# Side-chain swaps in a minibinder against a sigma-70 region 4 protein

A binder at this site has to satisfy a chemically mixed surface. Leucine, methionine and aromatic side chains lie among lysines and glutamines on a largely helical face, so covering the nonpolar patches also means accommodating the charged and polar groups beside them. The target is an RNA polymerase sigma-70 region 4 domain-containing protein from Hydrogenothermaceae, and the sequence may represent just one domain.

Target sequence: MKIAQQIKQKAEEEIKNIVIELYKEGKTQRAISEEVGISVKKVRKILKEAGLSKNAPSEKQVDYLMGLITKFYEVNDISMLKSKLFSLSDKQIKGMFLTLKTYKQIKPSLHYYEKLLNIKLKEDKDGKEKDY

Starting binder, a 68-residue minibinder: QNYEFEGFNYGKLSPSEKEEVKRQVEEALDKVEEVADDPELLDKLTDELAKEMPQLRAKVFNYVFLSQ

Predicted complex (target, then binder):
């Protein structure tokens, strides 16, 4: 392996290690992208190849989704809801983001989530829904 | 299960139409993954996707949760 290639390879390995460390510290992929100076797509690829970005949702994704859920649903057992959200696939978590933001016209999904997560919709008075 | 939402009925789609829905939903999910750690960007992205893709919510719900 030529010297220039060795230097490039070492630099790429160092960047990967820094990305992984920043992610373990709890930084967002976008924050890592900005701090390291590489694209968010490359940050995501590094984390996926390291086994970190994954088949399961991150705690930040779950915490944000829980905030969204509690706006529309009564939640009696936060620990149970969090546990159920971590058992869902990454696609299901992202699907909930996409459907909950615009739920006004897709009520069957809202009732589906009641059963899936064992929660109940709040009455309309608590928050007026806006179109997204 | 194949529920009709807003004039969208996944169960009535041809195999090629179902593949296009799959492609559209997977593209939307990939975009969400790029910003999923940043709630403000995620919120902005979901608003933009809903404007750009007709029946996004119905497609996502049917593909992700109902069609397994």
């Amino acid at each position: 392996m030529k010297i220039a290639q060795q230097i490039k390879q070492k630099a790429e390995e160092e960047i990967k290690n820094i990305v992984i460390e920043l992610y373990k510290e709890g930084k967002t992929q976008r924050a890592i992208s900005e701090e390291v100076g590489i694209s968010v797509k490359k940050v995501r690829k590094i984390l996926k190849e390291a086994g970190l970005s994954k088949n399961a949702p991150s705690e930040k994704q779950v915490d944000y989704l829980m905030g969204l859920i509690t706006k529309f649903y009564e939640v009696n057992d936060i620990s149970m809801l969090k546990s159920k959200l971590f058992s869902l696939s990454d696609k299901q978590i992202k699907g909930m983001f996409l459907t909950l933001k615009t739920y006004k016209q897709i009520k069957p999904s809202l009732h589906y989530y009641e059963k899936l997560l064992n929660i109940k919709l709040k009455e309309d008075k608590d928050g007026k829904e806006k179109d997204y | 299960q194949n529920y009709e939402f807003e004039g969208f009925n996944y169960g009535k789609l041809s195999p090629s139409e179902k593949e296009e829905v799959k492609r559209q939903v997977e593209e939307a999910l990939d975009k969400v993954e790029e910003v999923a750690d940043d709630p403000e960007l995620l919120d902005k992205l979901t608003d933009e996707l809903a404007k750009e893709m007709p029946q996004l919510r119905a497609k996502v719900f049917n593909y992700v949760f109902l069609s397994q």

All structures and binding outcomes here come from computation, and none is a measurement. Each trial makes one swap in the binder and is compared with the working design, the best one up to that point.

## 1. V35W

V35W ranks about level with the starting design. Val35, in the binder's first helix, only grazes target Arg30, and tryptophan finds no steady partner. Binder Leu41 also loses its contact with Arg30. The position appears too peripheral for a larger side chain to help, so valine stays.

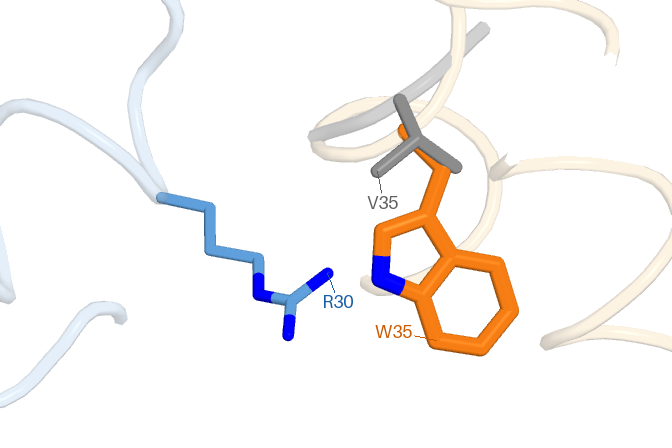
V35W near target Arg30, with the old binder overlaid on the new pose, the old side chain gray, the new one orange and target residues blue. Each close-up shows one of several predicted models, with close polar atoms joined by dashes; the description keeps to bonds found in a majority of the models.

## 2. A50L

With A50L, the design is expected to be a much stronger binder. Ala50, in the second helix, hardly reaches target Thr102, whereas leucine rests against target Lys101. Lysine's hydrocarbon stem is a useful nonpolar surface, and leucine probably fills space that alanine leaves open.

Elsewhere, binder Val32 gains target Phe97, and binder Asp37 forms hydrogen bonds with target Ser58 and Gln61. Binder Leu41 and Val60 lose target Arg30 and Leu98, respectively. Leu50 enters the working design.

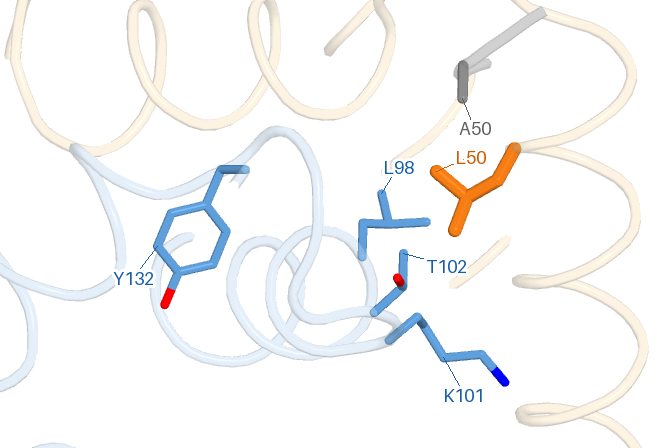
A50L with target Leu98, Lys101, Thr102 and Tyr132.

## 3. L42A

L42A is predicted to weaken binding. Leu42, in the second helix, lies against the rings of target Tyr64 and Phe97, while alanine makes no lasting contact. Binder Asp37 also loses its hydrogen bonds to target Ser58 and Gln61. The aromatic patch seems to need a longer nonpolar side chain, and leucine is kept.

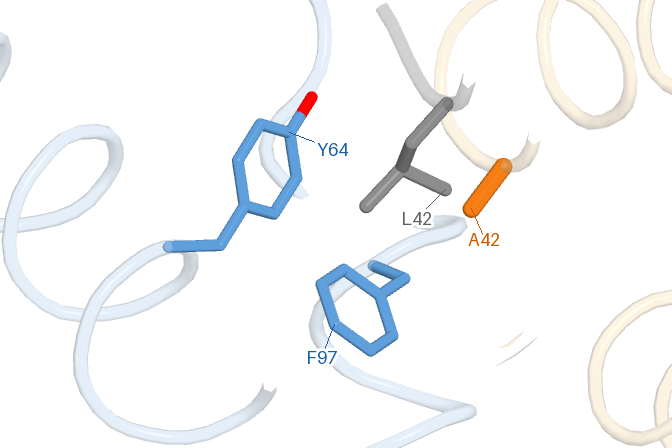
L42A beside target Tyr64 and Phe97.

## 4. E33K

The E33K variant ranks lower than the working design. Glu33, in the first helix, forms salt bridges with target Arg44 and Lys94 but sits close to the like charge of target Asp90. Lysine keeps only the packing against Lys94, and binder Asp30 loses a salt bridge to target Lys41. The likely cost is giving up ion pairs without forming a new one to Asp90. The swap is dropped.

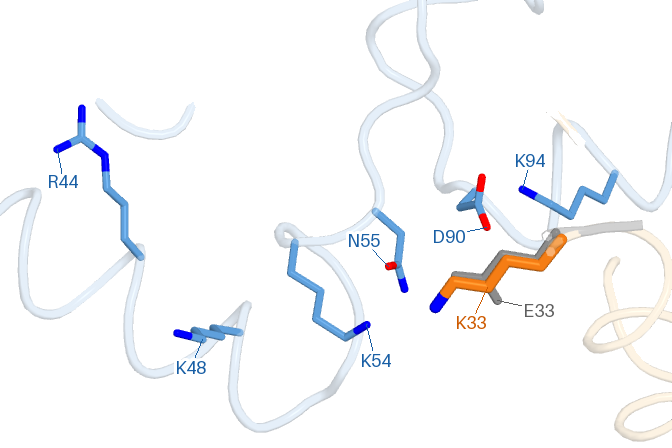
E33K among target Arg44, Lys48, Lys54, Asn55, Asp90 and Lys94.

## 5. F61P

F61P ranks far lower. Phe61, in the third helix, nestles against target Pro108, Ser109 and Tyr112. The proline variant cannot be placed on the target with confidence, so its contacts are unknown. Proline removes both the aromatic ring and a backbone NH that helices rely on, and either loss could contribute. Phe61 stays.

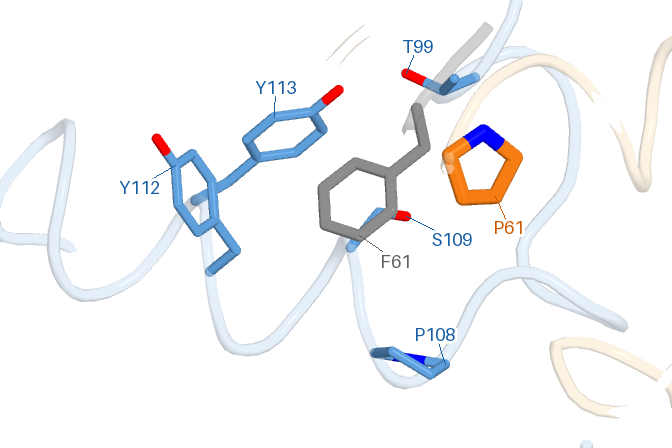
F61P overlaid on the earlier design's pose, with target Thr99, Pro108, Ser109, Tyr112 and Tyr113.

## 6. F61V

F61V is expected to make a weaker binder. Valine still touches target Tyr112 but falls short of Pro108 and Ser109. Binder Phe65 picks up target Leu116, while binder Phe5 loses target Ile106. Together with the proline result, this suggests that the ring's broad reach matters, and phenylalanine is retained.

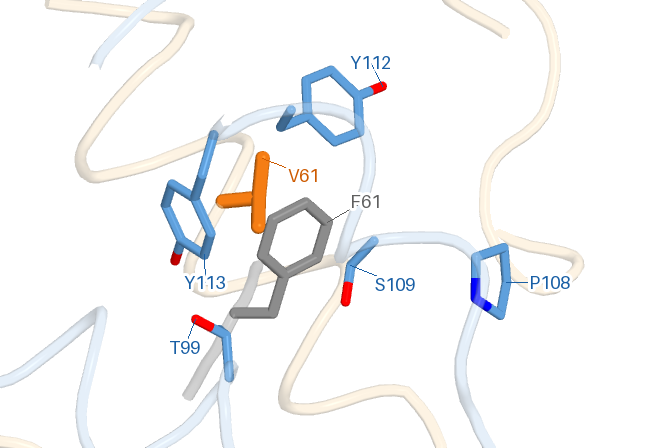
F61V with target Thr99, Pro108, Ser109, Tyr112 and Tyr113.

## 7. T46L

The T46L swap is predicted to strengthen binding. Thr46, in the second helix, touches target Leu98 and Lys101 and hydrogen-bonds to the lysine. Leucine gives up that bond, keeps both packing partners and extends to target Tyr64 and Phe97. Binder Val60 also regains target Leu98. In this mostly nonpolar hollow, a well-fitting hydrocarbon appears to be worth more than the hydroxyl. Leu46 is carried forward.

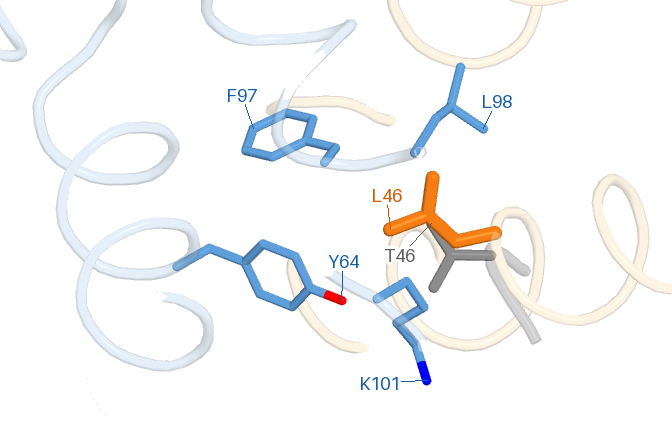
T46L among target Tyr64, Phe97, Leu98 and Lys101.

## 8. D43I

D43I is expected to be a far weaker binder than the working design. Asp43, in the second helix, hydrogen-bonds to target Tyr64 and forms a salt bridge with target Lys101. Isoleucine still touches both and adds Phe97, but it can make neither polar interaction. Binder Val32 also loses target Phe97, and binder Glu33 loses target Lys94. The tyrosine hydroxyl and lysine amine probably need a polar partner here, so aspartate remains.

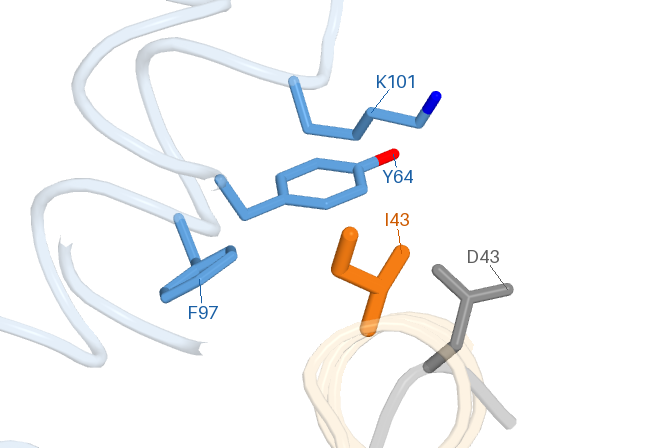
D43I with target Tyr64, Phe97 and Lys101, the old binder overlaid on the new pose.

## 9. V64Q

V64Q is predicted to weaken binding sharply. Binder Val64, in the third helix, sits snugly against target Lys91 and Gln92. Glutamine exchanges that packing for a hydrogen bond to the Lys91 backbone. The salt bridges from binder Glu26 to target Lys91 and from binder Glu33 to target Lys94 also disappear. A compact nonpolar group seems to seat this region better than a flexible amide, and valine is kept.

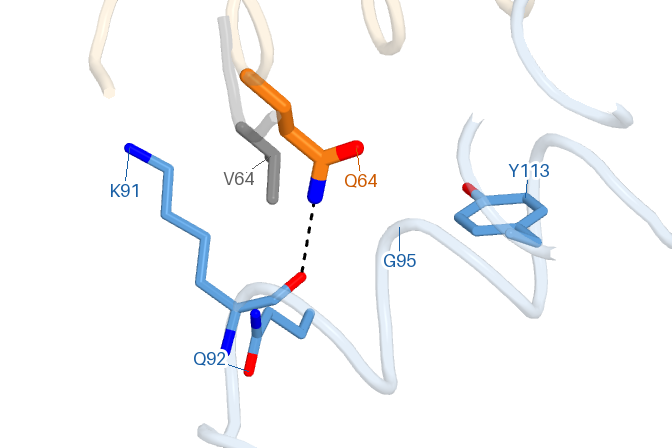
V64Q near target Lys91, Gln92, Gly95 and Tyr113.

## 10. D47E

D47E leaves the ranking essentially unchanged. Asp47, in the second helix, forms a salt bridge with target Lys101, whereas the longer glutamate simply lies against that residue. This ion pair may matter little, perhaps because binder Asp43 already pairs with the same lysine. The working design keeps Asp47.

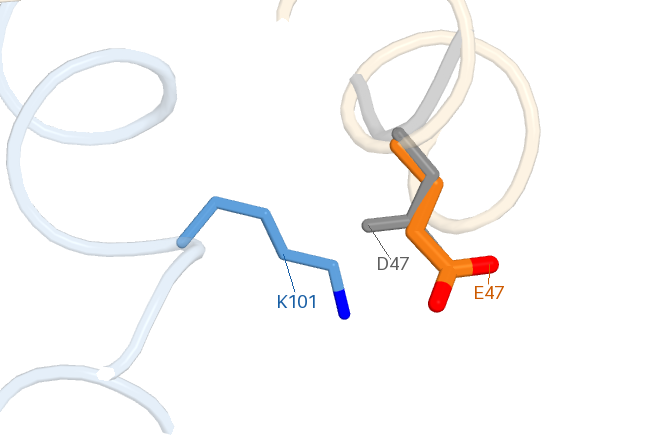
D47E beside target Lys101.

## 11. E33R

E33R ranks higher than the working design. Glu33 pairs with target Lys94 and touches target Arg44, but remains near the negative charge of target Asp90. Arginine gives up the ion pair and the Arg44 contact, still rests on Lys94, and forms a salt bridge with Asp90.

Positive charge alone cannot explain the gain, since lysine ranks lower here. Arginine's longer reach and broad guanidinium group probably allow the pairing that lysine misses. Arg33 joins the working design.

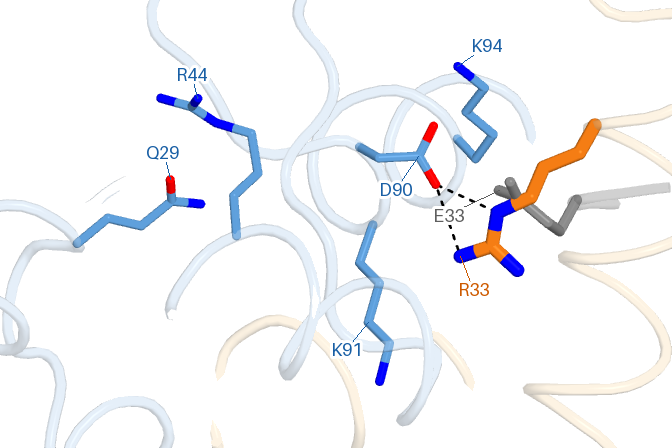
E33R with target Gln29, Arg44, Asp90, Lys91 and Lys94.

## 12. L50F

L50F is predicted to weaken binding greatly. Leu50 contacts target Lys101 and Thr102, while phenylalanine keeps Thr102 but trades Lys101 for Leu98. The contacts alone do not explain so large a drop. With alanine also ranking far below leucine, the inference is that this spot needs a medium-sized side chain able to lie along the lysine. Leucine stays.

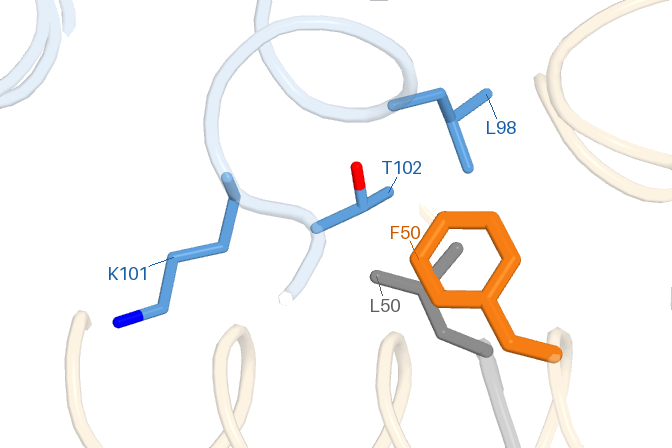
L50F with target Leu98, Lys101 and Thr102.

## 13. A36L

A36L ranks much lower. Ala36, in the loop after the first helix, touches target Gln61. Leucine keeps that contact and reaches target Phe97, but binder Val32 loses Phe97, and binder Asp43 and Leu46 stop packing against target Tyr64. Despite gains elsewhere, such as binder Pro39 meeting Tyr64, the added bulk appears to displace well-placed neighbors. Alanine is retained.

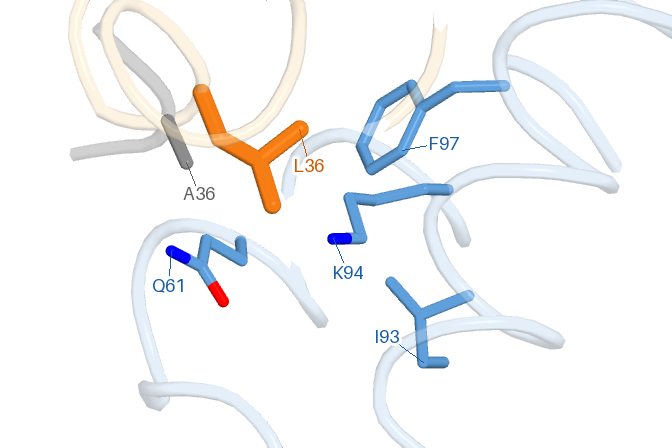
A36L near target Gln61, Ile93, Lys94 and Phe97.

## 14. V32N

With V32N, the design is expected to be a much weaker binder. Val32, in the first helix, fits against target Lys94, Phe97 and Leu98. The asparagine variant yields no reliable model of the complex, so any explanation is tentative. Burying an amide in this nonpolar setting without hydrogen-bond partners would plausibly be costly. Valine remains.

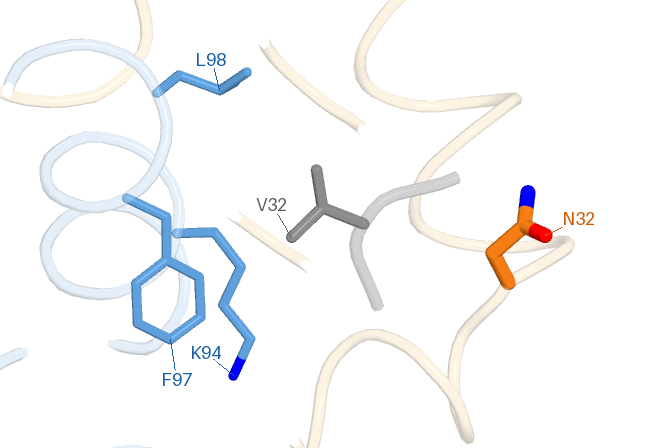
V32N overlaid on the earlier design's pose, with target Lys94, Phe97 and Leu98.

## 15. L46W

The L46W variant ranks far below the working design. Leu46 spans target Tyr64, Phe97, Leu98 and Lys101. Tryptophan keeps Leu98 and Lys101 and meets Lys94, hydrogen-bonding to its backbone, but loses both aromatic partners. Binder Val32, Asp43 and Leu50 also lose packing against target Phe97, Tyr64 and Lys101, respectively. The indole is probably too large for a hollow that threonine underfills, so leucine is kept.

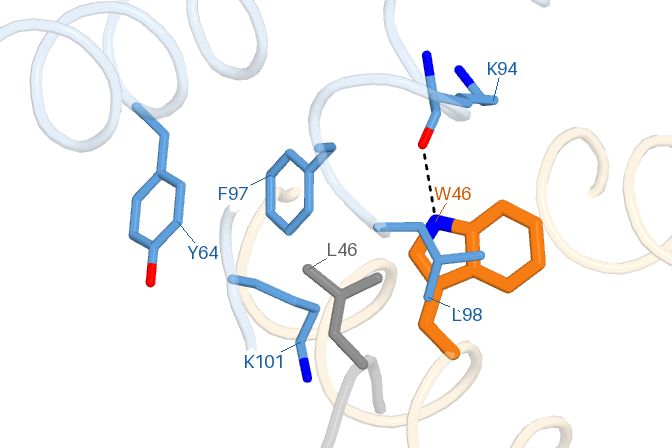
L46W among target Tyr64, Lys94, Phe97, Leu98 and Lys101.

## 16. R57N

R57N is predicted to leave binding about the same. Arg57, in the third helix, lies against target Thr102 and Ile106 and hydrogen-bonds to the backbone of target Lys104. Asparagine preserves that bond and the Thr102 contact, exchanging Ile106 for Thr99. This suggests that neither arginine's length nor its charge is essential. Arg57 stays in place.

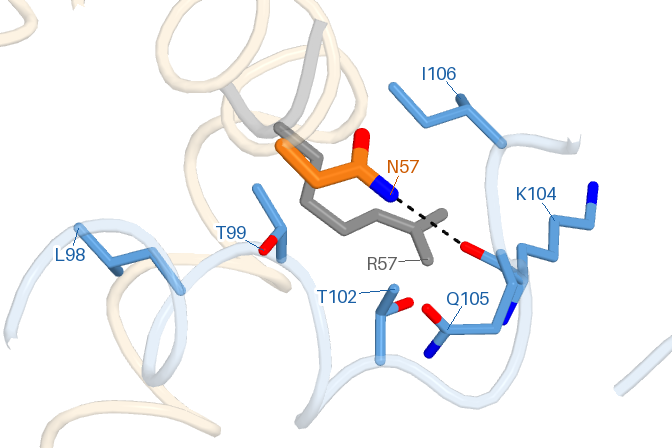
R57N with target Leu98, Thr99, Thr102, Lys104, Gln105 and Ile106.

## What the predictions favor at this site

The best design overall combines the three retained swaps as E33R/T46L/A50L. It ranks far higher than the starting binder, and its interface is modelled with confidence.

Final binder: QNYEFEGFNYGKLSPSEKEEVKRQVEEALDKVREVADDPELLDKLLDELLKEMPQLRAKVFNYVFLSQ

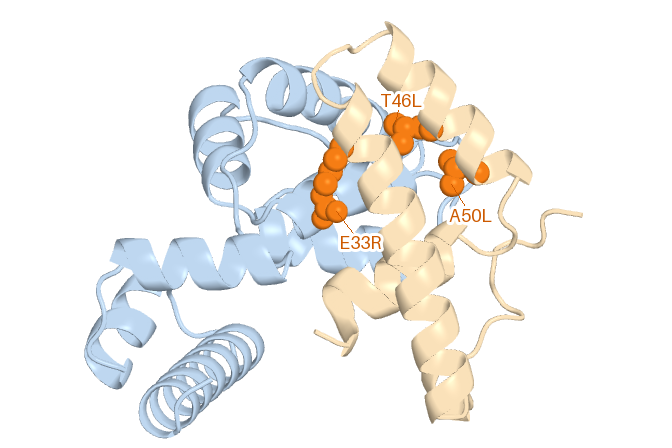
The whole final complex, with the target pale blue, the binder pale orange and the side chains that differ from the start as orange spheres.

The predictions favor closely fitted aliphatic side chains over target Tyr64, Phe97, Leu98 and the stem of Lys101, supplied by binder Val32, Leu42, Leu46 and Leu50. A small residue at binder position 36 appears to leave room for this packing. On the third helix, they favor the ring of Phe61 against target Pro108, Ser109 and Tyr112, and compact Val64 against target Lys91. Binder Phe65 also covers target Met96, Tyr112 and Tyr113, though no swap tests it.

The favored polar contacts are specific: binder Asp43 pairs with target Tyr64 and Lys101, and binder Arg33 reaches target Asp90. Binder positions 35, 47 and 57 tolerate the swaps tried.

The predictions argue against large aromatic rings at binder positions 46 and 50, extra bulk at 36, and polar amides at 32 and 64. They also disfavor alanine at 42 or 50, valine or proline at 61, lysine at 33, and a nonpolar replacement for Asp43.